# A nanobody against a Paenibacillus LytTR-type domain

The target was an HTH LytTR-type domain-containing protein from Paenibacillus, and the sequence used may be just one domain of it.

Target sequence: MIGTLKYWVNALNASGHIYEVVDRNVVVNVKNVTYVDVITRHAFFCGSGTKPKKCTMSHYLCEEFVKKYPDIPNNMI

The binder was a 119-residue nanobody (VHH), numbered here sequentially along its chain, not by an antibody scheme.

Starting sequence: QVQLVESGGGLVQPGGSLRLSCAASGSISSIEPMGWYRQAPGEQRESVASMDDDGNAYYADSVKGRFTISRDNAKNTVALQMNSLKPEDTAVYYCHALIYSGRRLTNYWGQGTQVTVSS

Folding the sequences together gives this model.
């Protein structure tokens, strides 16, 4: 059995990290997510420049993410 | 620190047109999405149209083909051209922006502008 992204995420989380798969081959550290935009399906992170860092999420995983982490600011109505 | 100023609402007959405009001012590093929500009496606020920093537009199904969002990143403005207006479009329209400033993302809302479509 070849290891998968999900396998490695589960191993890291078992050691106390909080990682989530949010798209095909995209993993985020939940501690670093500062906002989720459900309209554009972006997760935002702090950036050191004039713009925040962001990544795109799949529709399904974006919806699941905001349900699992409701304390992270988002724009789901 | 940041203010959204909207204009362009009013009373119009069915089939008419209105153009909403919104300008953001203050301490802004970047504006991520900027756009419009609306709320009719007794209903929840809903997204109408939004444009992200990359220029992609997102529309509610009920307004596709009738409304057009445009954004001028140099002036931090967004506009909504509303054509073929229907009584169902009657609502208070709110400008919205997700603004990065001081290494923080914050939601900002305008005061709202009434759009009324009635004979």
């Amino acid at each position: 059995m070849i290891g998968t992204l999900k396998y490695w995420v589960n191993a890291l989380n078992a050691s106390g990290h909080i990682y989530e798969v949010v798209d095909r081959n995209v993993v985020v550290n939940v501690k670093n997510v500062t906002y989720v935009d459900v309209i554009t399906r972006h997760a935002f992170f702090c950036g050191s420049g004039t713009k925040p860092k962001k990544c795109t999420m799949s529709h399904y995983l974006c919806e699941e993410f905001v349900k699992k982490y409701p304390d992270i600011p988002n724009n789901m109505i | 620190q940041v203010q959204l100023v909207e204009s362009g609402g009013g009373l119009v007959q069915p089939g008419g047109s209105l153009r909403l405009s919104c300008a953001a001012s203050g301490s802004i590093s970047s504006i991520e999405p900027m756009g419009w929500y609306r709320q009719a009496p007794g209903e929840q606020r809903e997204s109408v149209a939004s444009m992200d920093d990359d220029g992609n537009a997102y529309y509610a199904d009920s307004v596709k083909g009738r409304f057009t969002i445009s954004r001028d990143n140099a002036k931090n403005t967004v506009a909504l051209q509303m054509n073929s207006l229907k009584p169902e479009d009657t609502a208070v329209y709110y400008c919205h922006a997700l603004i990065y400033s001081g290494r923080r993302l914050t939601n900002y809302w305008g005061q709202g502008t009434q759009v009324t479509v009635s004979s």

The site on the target combined strands, bearing Tyr35, Asp37, His42, Phe44 and Lys54, with loops that included Ile39, Thr40, Gly47, Thr50, Lys51 and Pro52. It thus offered aromatic surface, exposed backbone and charges of either sign.

All structures and binding outcomes described here were computed, not measured. Each mutant was made from the best design up to that point, called the parent, and compared with it.

## 1. Tyrosine at position 101

With tyrosine in place of Ser101 in the binder's CDR3, predicted affinity rose. Neither residue made a lasting contact with the target, so the contacts did not explain the gain. An influence on the loop's shape was one possibility. This mutant became the parent.

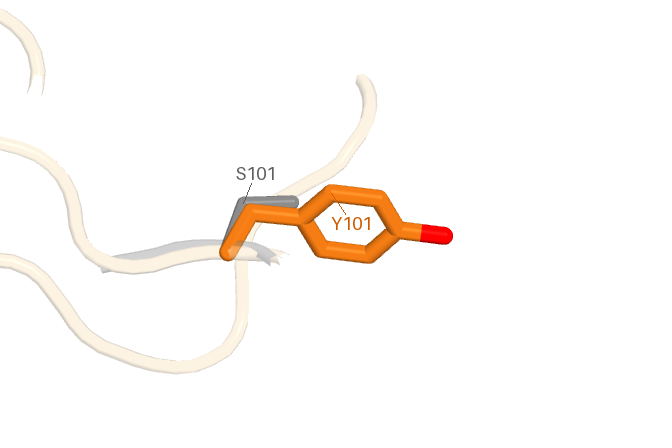
Tyrosine in place of Ser101, with no target residue near enough to draw; close-ups show the old side chain in gray, the new one in orange and target residues in blue. Only one of the repeated predictions is pictured each time, with dashes for its possible hydrogen bonds; the text goes by what most predictions agree on, which may be fewer bonds.

## 2. Isoleucine at position 105

Isoleucine in place of Leu105, also in CDR3, lowered predicted affinity. Leucine had rested against the target's Phe44 and Pro52, and isoleucine kept these neighbors while adding Tyr35. The wider reach did not account for the fall, but isoleucine branches nearer the backbone and may have fitted this hydrophobic patch less comfortably. Leucine stayed.

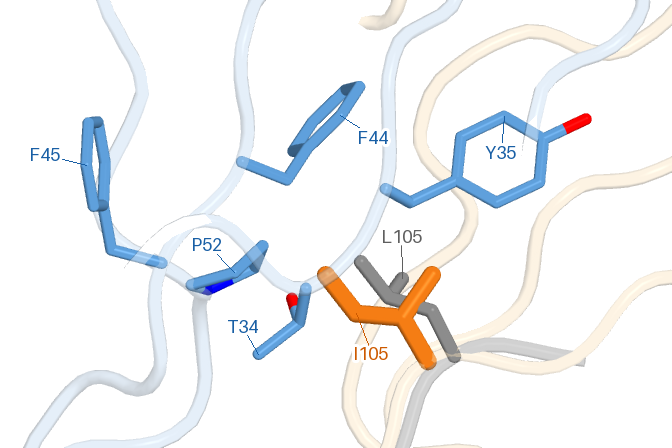
Isoleucine in place of Leu105, beside the target's Tyr35, Phe44 and Pro52.

## 3. Glutamine at position 52

Predicted affinity fell with glutamine in place of Asp52 in CDR2. Aspartate had only grazed the target's Thr40 and His42, whereas glutamine settled against Thr40. Nearby, the binder's Tyr58 lost its contact with Thr40, and its Asp54 lost a salt bridge to the target's Lys54. The longer side chain may have displaced its neighbors, and it was not kept.

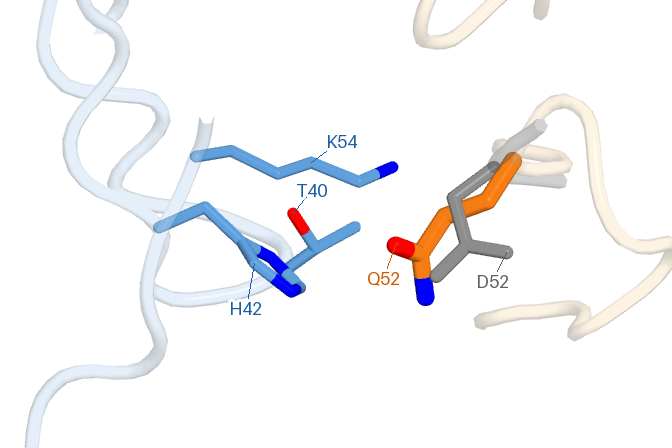
Glutamine in place of Asp52, with the target's Thr40, His42 and Lys54.

## 4. Glutamate at position 54 and proline at 98

This mutant had glutamate in place of Asp54 in CDR2 and proline in place of Leu98 in CDR3. Predicted affinity fell steeply, and no reliable bound structure emerged. In the parent, Asp54 had paired with the target's Lys54, and Leu98 had lain against its Tyr35 and Phe44. Glutamate preserves the charge at greater length, while proline constrains the backbone and removes its amide hydrogen. Their effects could not be separated, and both were discarded.

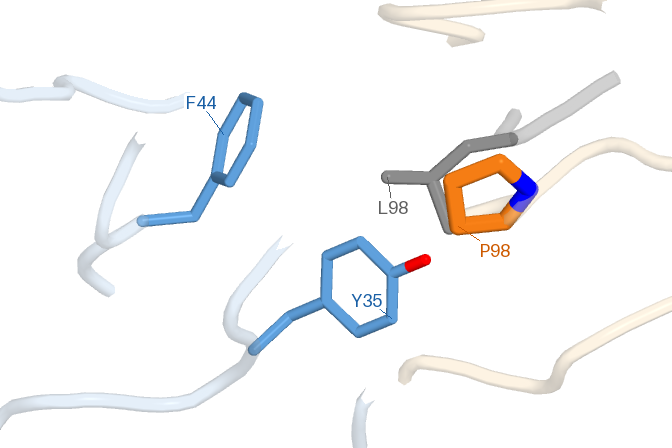
Proline in place of Leu98, near the target's Tyr35 and Phe44.

## 5. Glutamate at position 30

Glutamate in place of Ser30 in CDR1 brought a fall in predicted affinity. Serine had hydrogen-bonded to the backbone of the target's Thr50 and touched Lys51. Glutamate retained only the Lys51 contact, without forming a salt bridge, and the binder's Asp53 and Asp54 lost their bridges to the target's Lys51 and Lys54. A small hydrogen-bond donor apparently suited this spot better than a long acid, so serine remained.

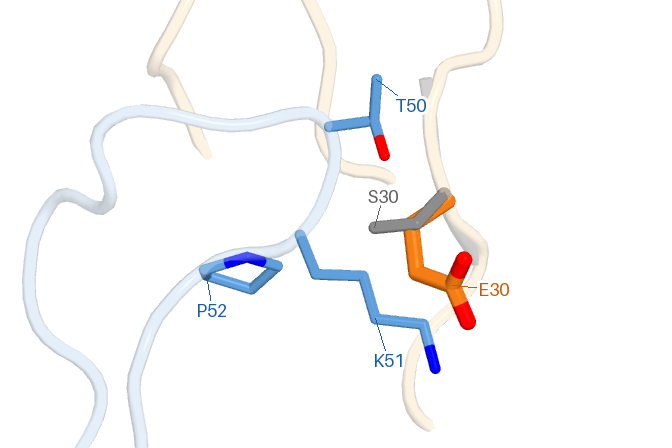
Glutamate in place of Ser30, beside the target's Thr50, Lys51 and Pro52.

## 6. Glutamate at position 52 and histidine at 105

Glutamate in place of Asp52, together with histidine in place of Leu105, sent predicted affinity far down. The complex could not be modelled with confidence. Glutamate lengthened a CDR2 residue at the edge of the target's Thr40 and His42, while histidine put a polar ring where leucine had met Phe44 and Pro52. Either or both could have been responsible, and neither was kept.

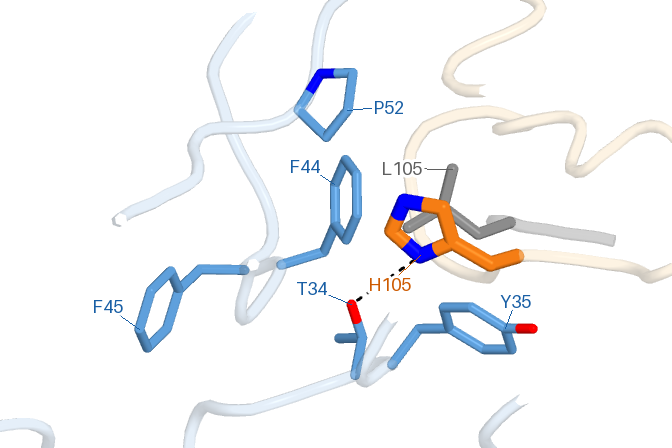
Histidine in place of Leu105, near the target's Tyr35, Phe44 and Pro52.

## 7. Threonine at position 52

Threonine in place of Asp52 left predicted affinity about level. Like glutamine, it made firmer contact with the target's Thr40, and the bridge from the binder's Asp54 to the target's Lys54 disappeared. This time, however, the binder's Tyr58 stayed against Thr40. The comparison suggested that shortness mattered more than charge at position 52. The parent was unchanged.

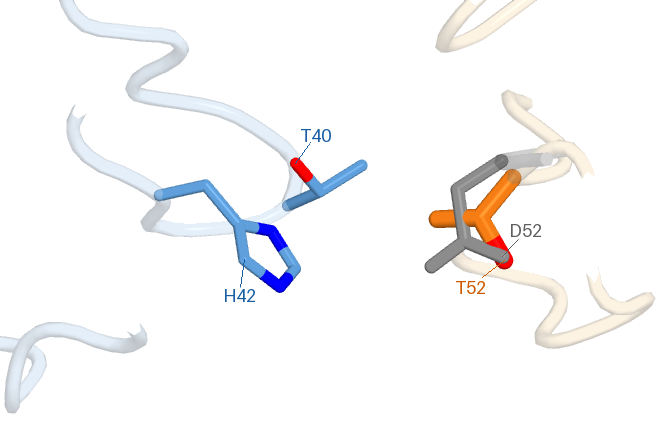
Threonine in place of Asp52, beside the target's Thr40 and His42.

## 8. Lysine at position 33

When CDR1 carried lysine in place of Pro33, predicted affinity rose. Proline had merely brushed the target's Asp37 and Thr40. Lysine lay against Asp37 and formed a salt bridge with it, which probably outweighed the loss of packing between the binder's Ser47 and the target's Ile39, and between the binder's Asn107 and the target's Tyr35. This mutant became the parent.

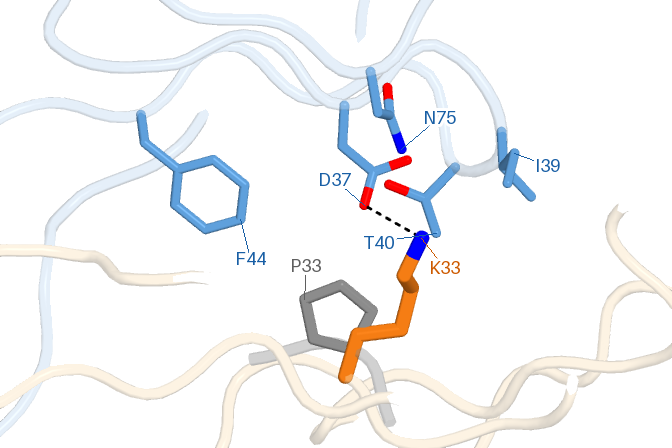
Lysine in place of Pro33, with the target's Asp37, Ile39 and Thr40.

## 9. Proline at position 107

A large fall in predicted affinity followed from proline in place of Asn107 in CDR3. Asparagine had hydrogen-bonded to the target's Tyr35, which proline hardly reached, although the binder's Ser47 regained contact with the target's Ile39. Proline lacks a polar side chain and may also have distorted the base of the loop. Asparagine was retained.

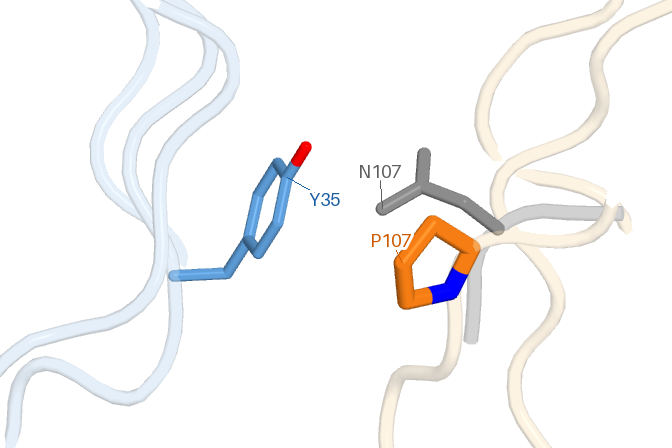
Proline in place of Asn107, near the target's Tyr35.

## 10. Phenylalanine at position 32

Phenylalanine in place of Glu32 in CDR1 cut predicted affinity sharply, leaving no dependable model of the complex. Glutamate had lain against the target's Phe44 and Pro52 while its carboxylate paired with Lys54. An aromatic ring could not supply that charge and may have been too bulky for the space. The change was dropped.

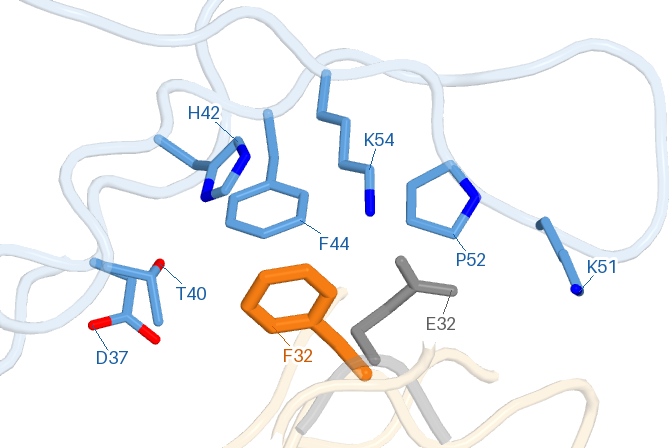
Phenylalanine in place of Glu32, among the target's Phe44, Pro52 and Lys54.

## 11. Arginine at position 58

With arginine in place of Tyr58 in CDR2, predicted affinity fell a long way, and the binder's position on the target became uncertain. Tyrosine had covered the target's Ile39 and Thr40. A flexible, charged side chain was probably a poor substitute for that flat ring, particularly with the target's Arg41 nearby. Tyrosine stayed.

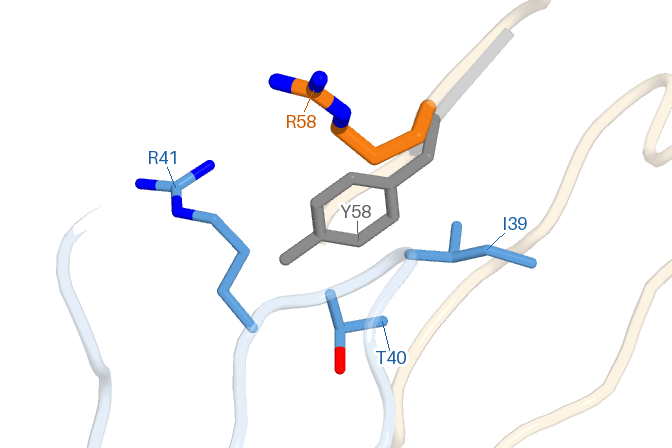
Arginine in place of Tyr58, overlaid on the parent's pose, with the target's Ile39, Thr40 and Arg41.

## 12. Alanine at position 30

Alanine in place of Ser30 lowered predicted affinity greatly. Without the hydroxyl, the hydrogen bond to the backbone of the target's Thr50 was gone, and alanine scarcely met that residue. The binder's Ser29 also left Thr50, and its Glu32 left Pro52. Contacts gained by the binder's Ser47 with Ile39 and Leu105 with Tyr35 did not compensate. Serine, which seemed to help hold CDR1 against this target loop, was kept.

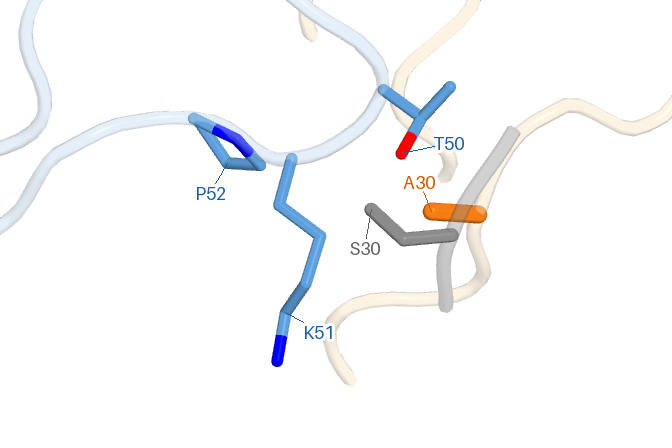
Alanine in place of Ser30, beside the target's Thr50, Lys51 and Pro52.

## 13. Asparagine at position 100 and aspartate at 107

CDR3 received asparagine in place of Tyr100 and aspartate in place of Asn107, and predicted affinity fell. Tyrosine had hydrogen-bonded to the backbone of the target's Gly47 and lain along Thr50, Lys51 and Pro52, whereas asparagine only skimmed Phe44. The binder's Ser29 and Ser30 lost hold of Thr50, and its Glu32 of Pro52, while its Leu105 gained contact with Tyr35. Aspartate preserved the hydrogen bond to Tyr35, making position 100 the likelier cause, though the pairing left this unproven. Neither change was kept.

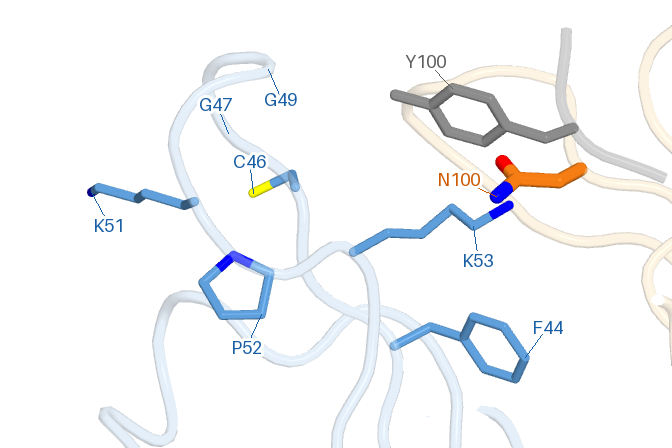
Asparagine in place of Tyr100, with the target's Phe44, Gly47, Lys51 and Pro52.

## 14. Glutamate at position 98

Predicted affinity was essentially unchanged by glutamate in place of Leu98. Leucine's packing on the target's Tyr35 and Phe44 gave way to contact with Asp37, bringing like charges together. The binder also lost the hydrogen bonds of Ser30 and Asn107 and the salt bridge of Asp54. The contacts did not explain this tolerance, which cautioned against treating any of those bonds as indispensable. The parent kept leucine.

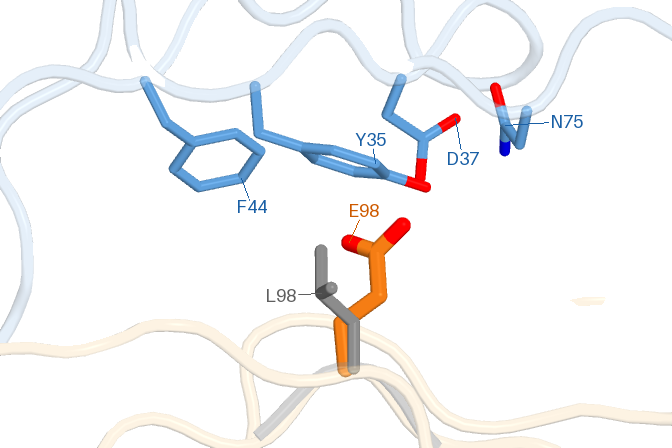
Glutamate in place of Leu98, near the target's Tyr35, Asp37 and Phe44.

## 15. Histidine at position 33 and glutamine at 52

Histidine in place of Lys33, combined with glutamine in place of Asp52, produced a steep fall in predicted affinity and no trustworthy binding arrangement. Shorter than lysine and mostly uncharged at neutral pH, histidine was unlikely to sustain the salt bridge to the target's Asp37. Glutamine, near the target's Thr40, had already been unfavorable alone in an earlier parent, so both may have contributed. Both were set aside.

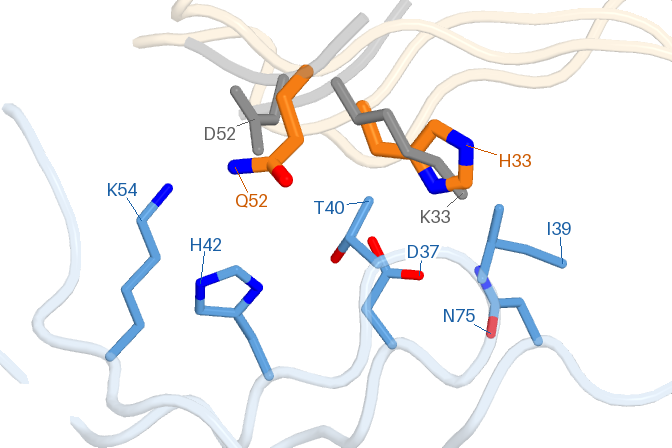
Histidine in place of Lys33 and glutamine in place of Asp52, with the target's Asp37, Thr40, His42 and Lys54.

## 16. Tryptophan at position 100

Tryptophan in place of Tyr100 made predicted affinity fall sharply, and the complex could not be placed reliably. Although still aromatic, tryptophan is wider and lacks the hydroxyl with which tyrosine could reach the backbone of the target's Gly47. The fit along Thr50, Lys51 and Pro52 appeared to depend on tyrosine's particular shape, and tyrosine remained.

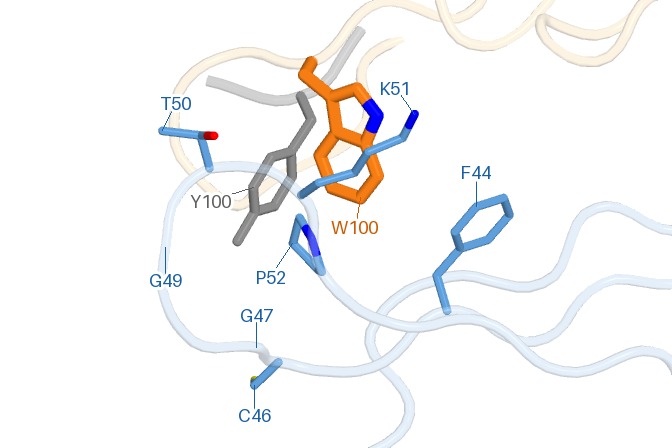
Tryptophan in place of Tyr100, beside the target's Gly47, Thr50, Lys51 and Pro52.

## 17. Valine at position 99 and histidine at 102

With valine in place of Ile99 and histidine in place of Gly102, both in CDR3, predicted affinity rose. Neither position contacted the target persistently, before or after. Elsewhere, the binder's Lys33 gained contact with the target's Thr40, and its Arg103 lost a hydrogen bond to the backbone of the target's Gly47. These shifts offered no clear explanation, though the loop may have settled differently. Both changes were carried forward, and neither could be credited alone.

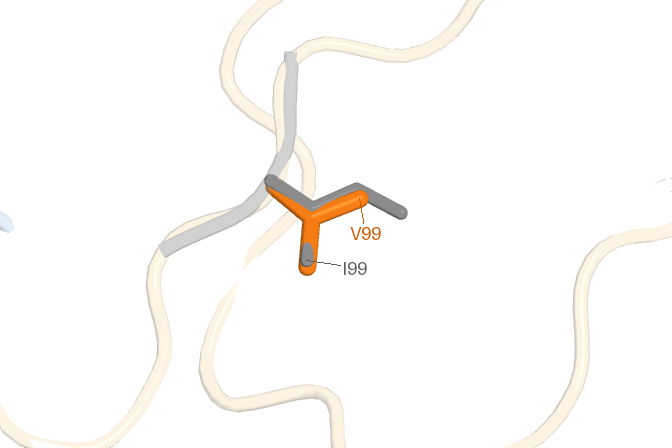
Valine in place of Ile99, with no target residue near enough to draw.

## The resulting design and what the target favors

Mutant 17 was the best design overall, differing from the start by Lys33, Val99, Tyr101 and His102. Its predicted affinity was far above that of the starting nanobody, and its interface was modelled with confidence.

Final sequence: QVQLVESGGGLVQPGGSLRLSCAASGSISSIEKMGWYRQAPGEQRESVASMDDDGNAYYADSVKGRFTISRDNAKNTVALQMNSLKPEDTAVYYCHALVYYHRRLTNYWGQGTQVTVSS

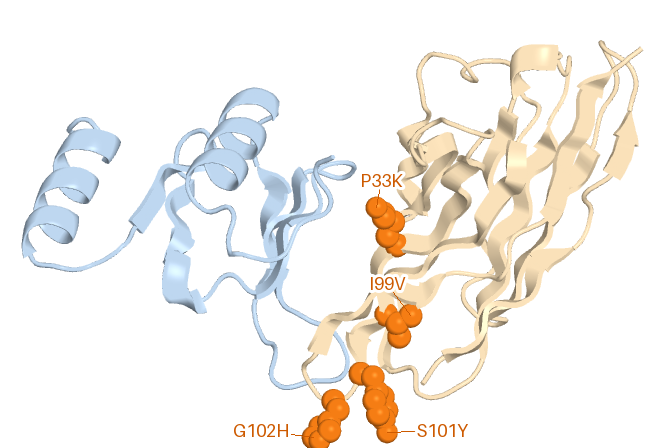
The final complex, with the target in pale blue, the binder in pale orange and side chains that differ from the start as orange spheres.

The predictions favored a binder that matched the target's charges: lysine at 33 opposite Asp37, and glutamate at 32 opposite Lys54. The binder's Asp53 and Asp54 also paired with the target's Lys51 and Lys54, although the Asp54 bridge could be lost without evident cost. The target loop from Gly47 to Pro52 was best met by a small hydroxyl-bearing residue at 30 and tyrosine at 100, which hydrogen-bonded to its backbone.

For packing, the predictions preferred tyrosine at 58 over the target's Ile39 and Thr40, and leucine at 105 against its Phe44 and Tyr35. A hydrogen-bonding side chain at 107 suited Tyr35, position 52 did best with a short residue, and position 98 accepted leucine or glutamate. The binder's Val99, Tyr101 and His102 were worth retaining despite making no steady contact.

The changes to avoid, on these predictions, were alanine or glutamate at 30, phenylalanine at 32, glutamine at 52, arginine at 58, tryptophan at 100, isoleucine at 105 and proline at 107.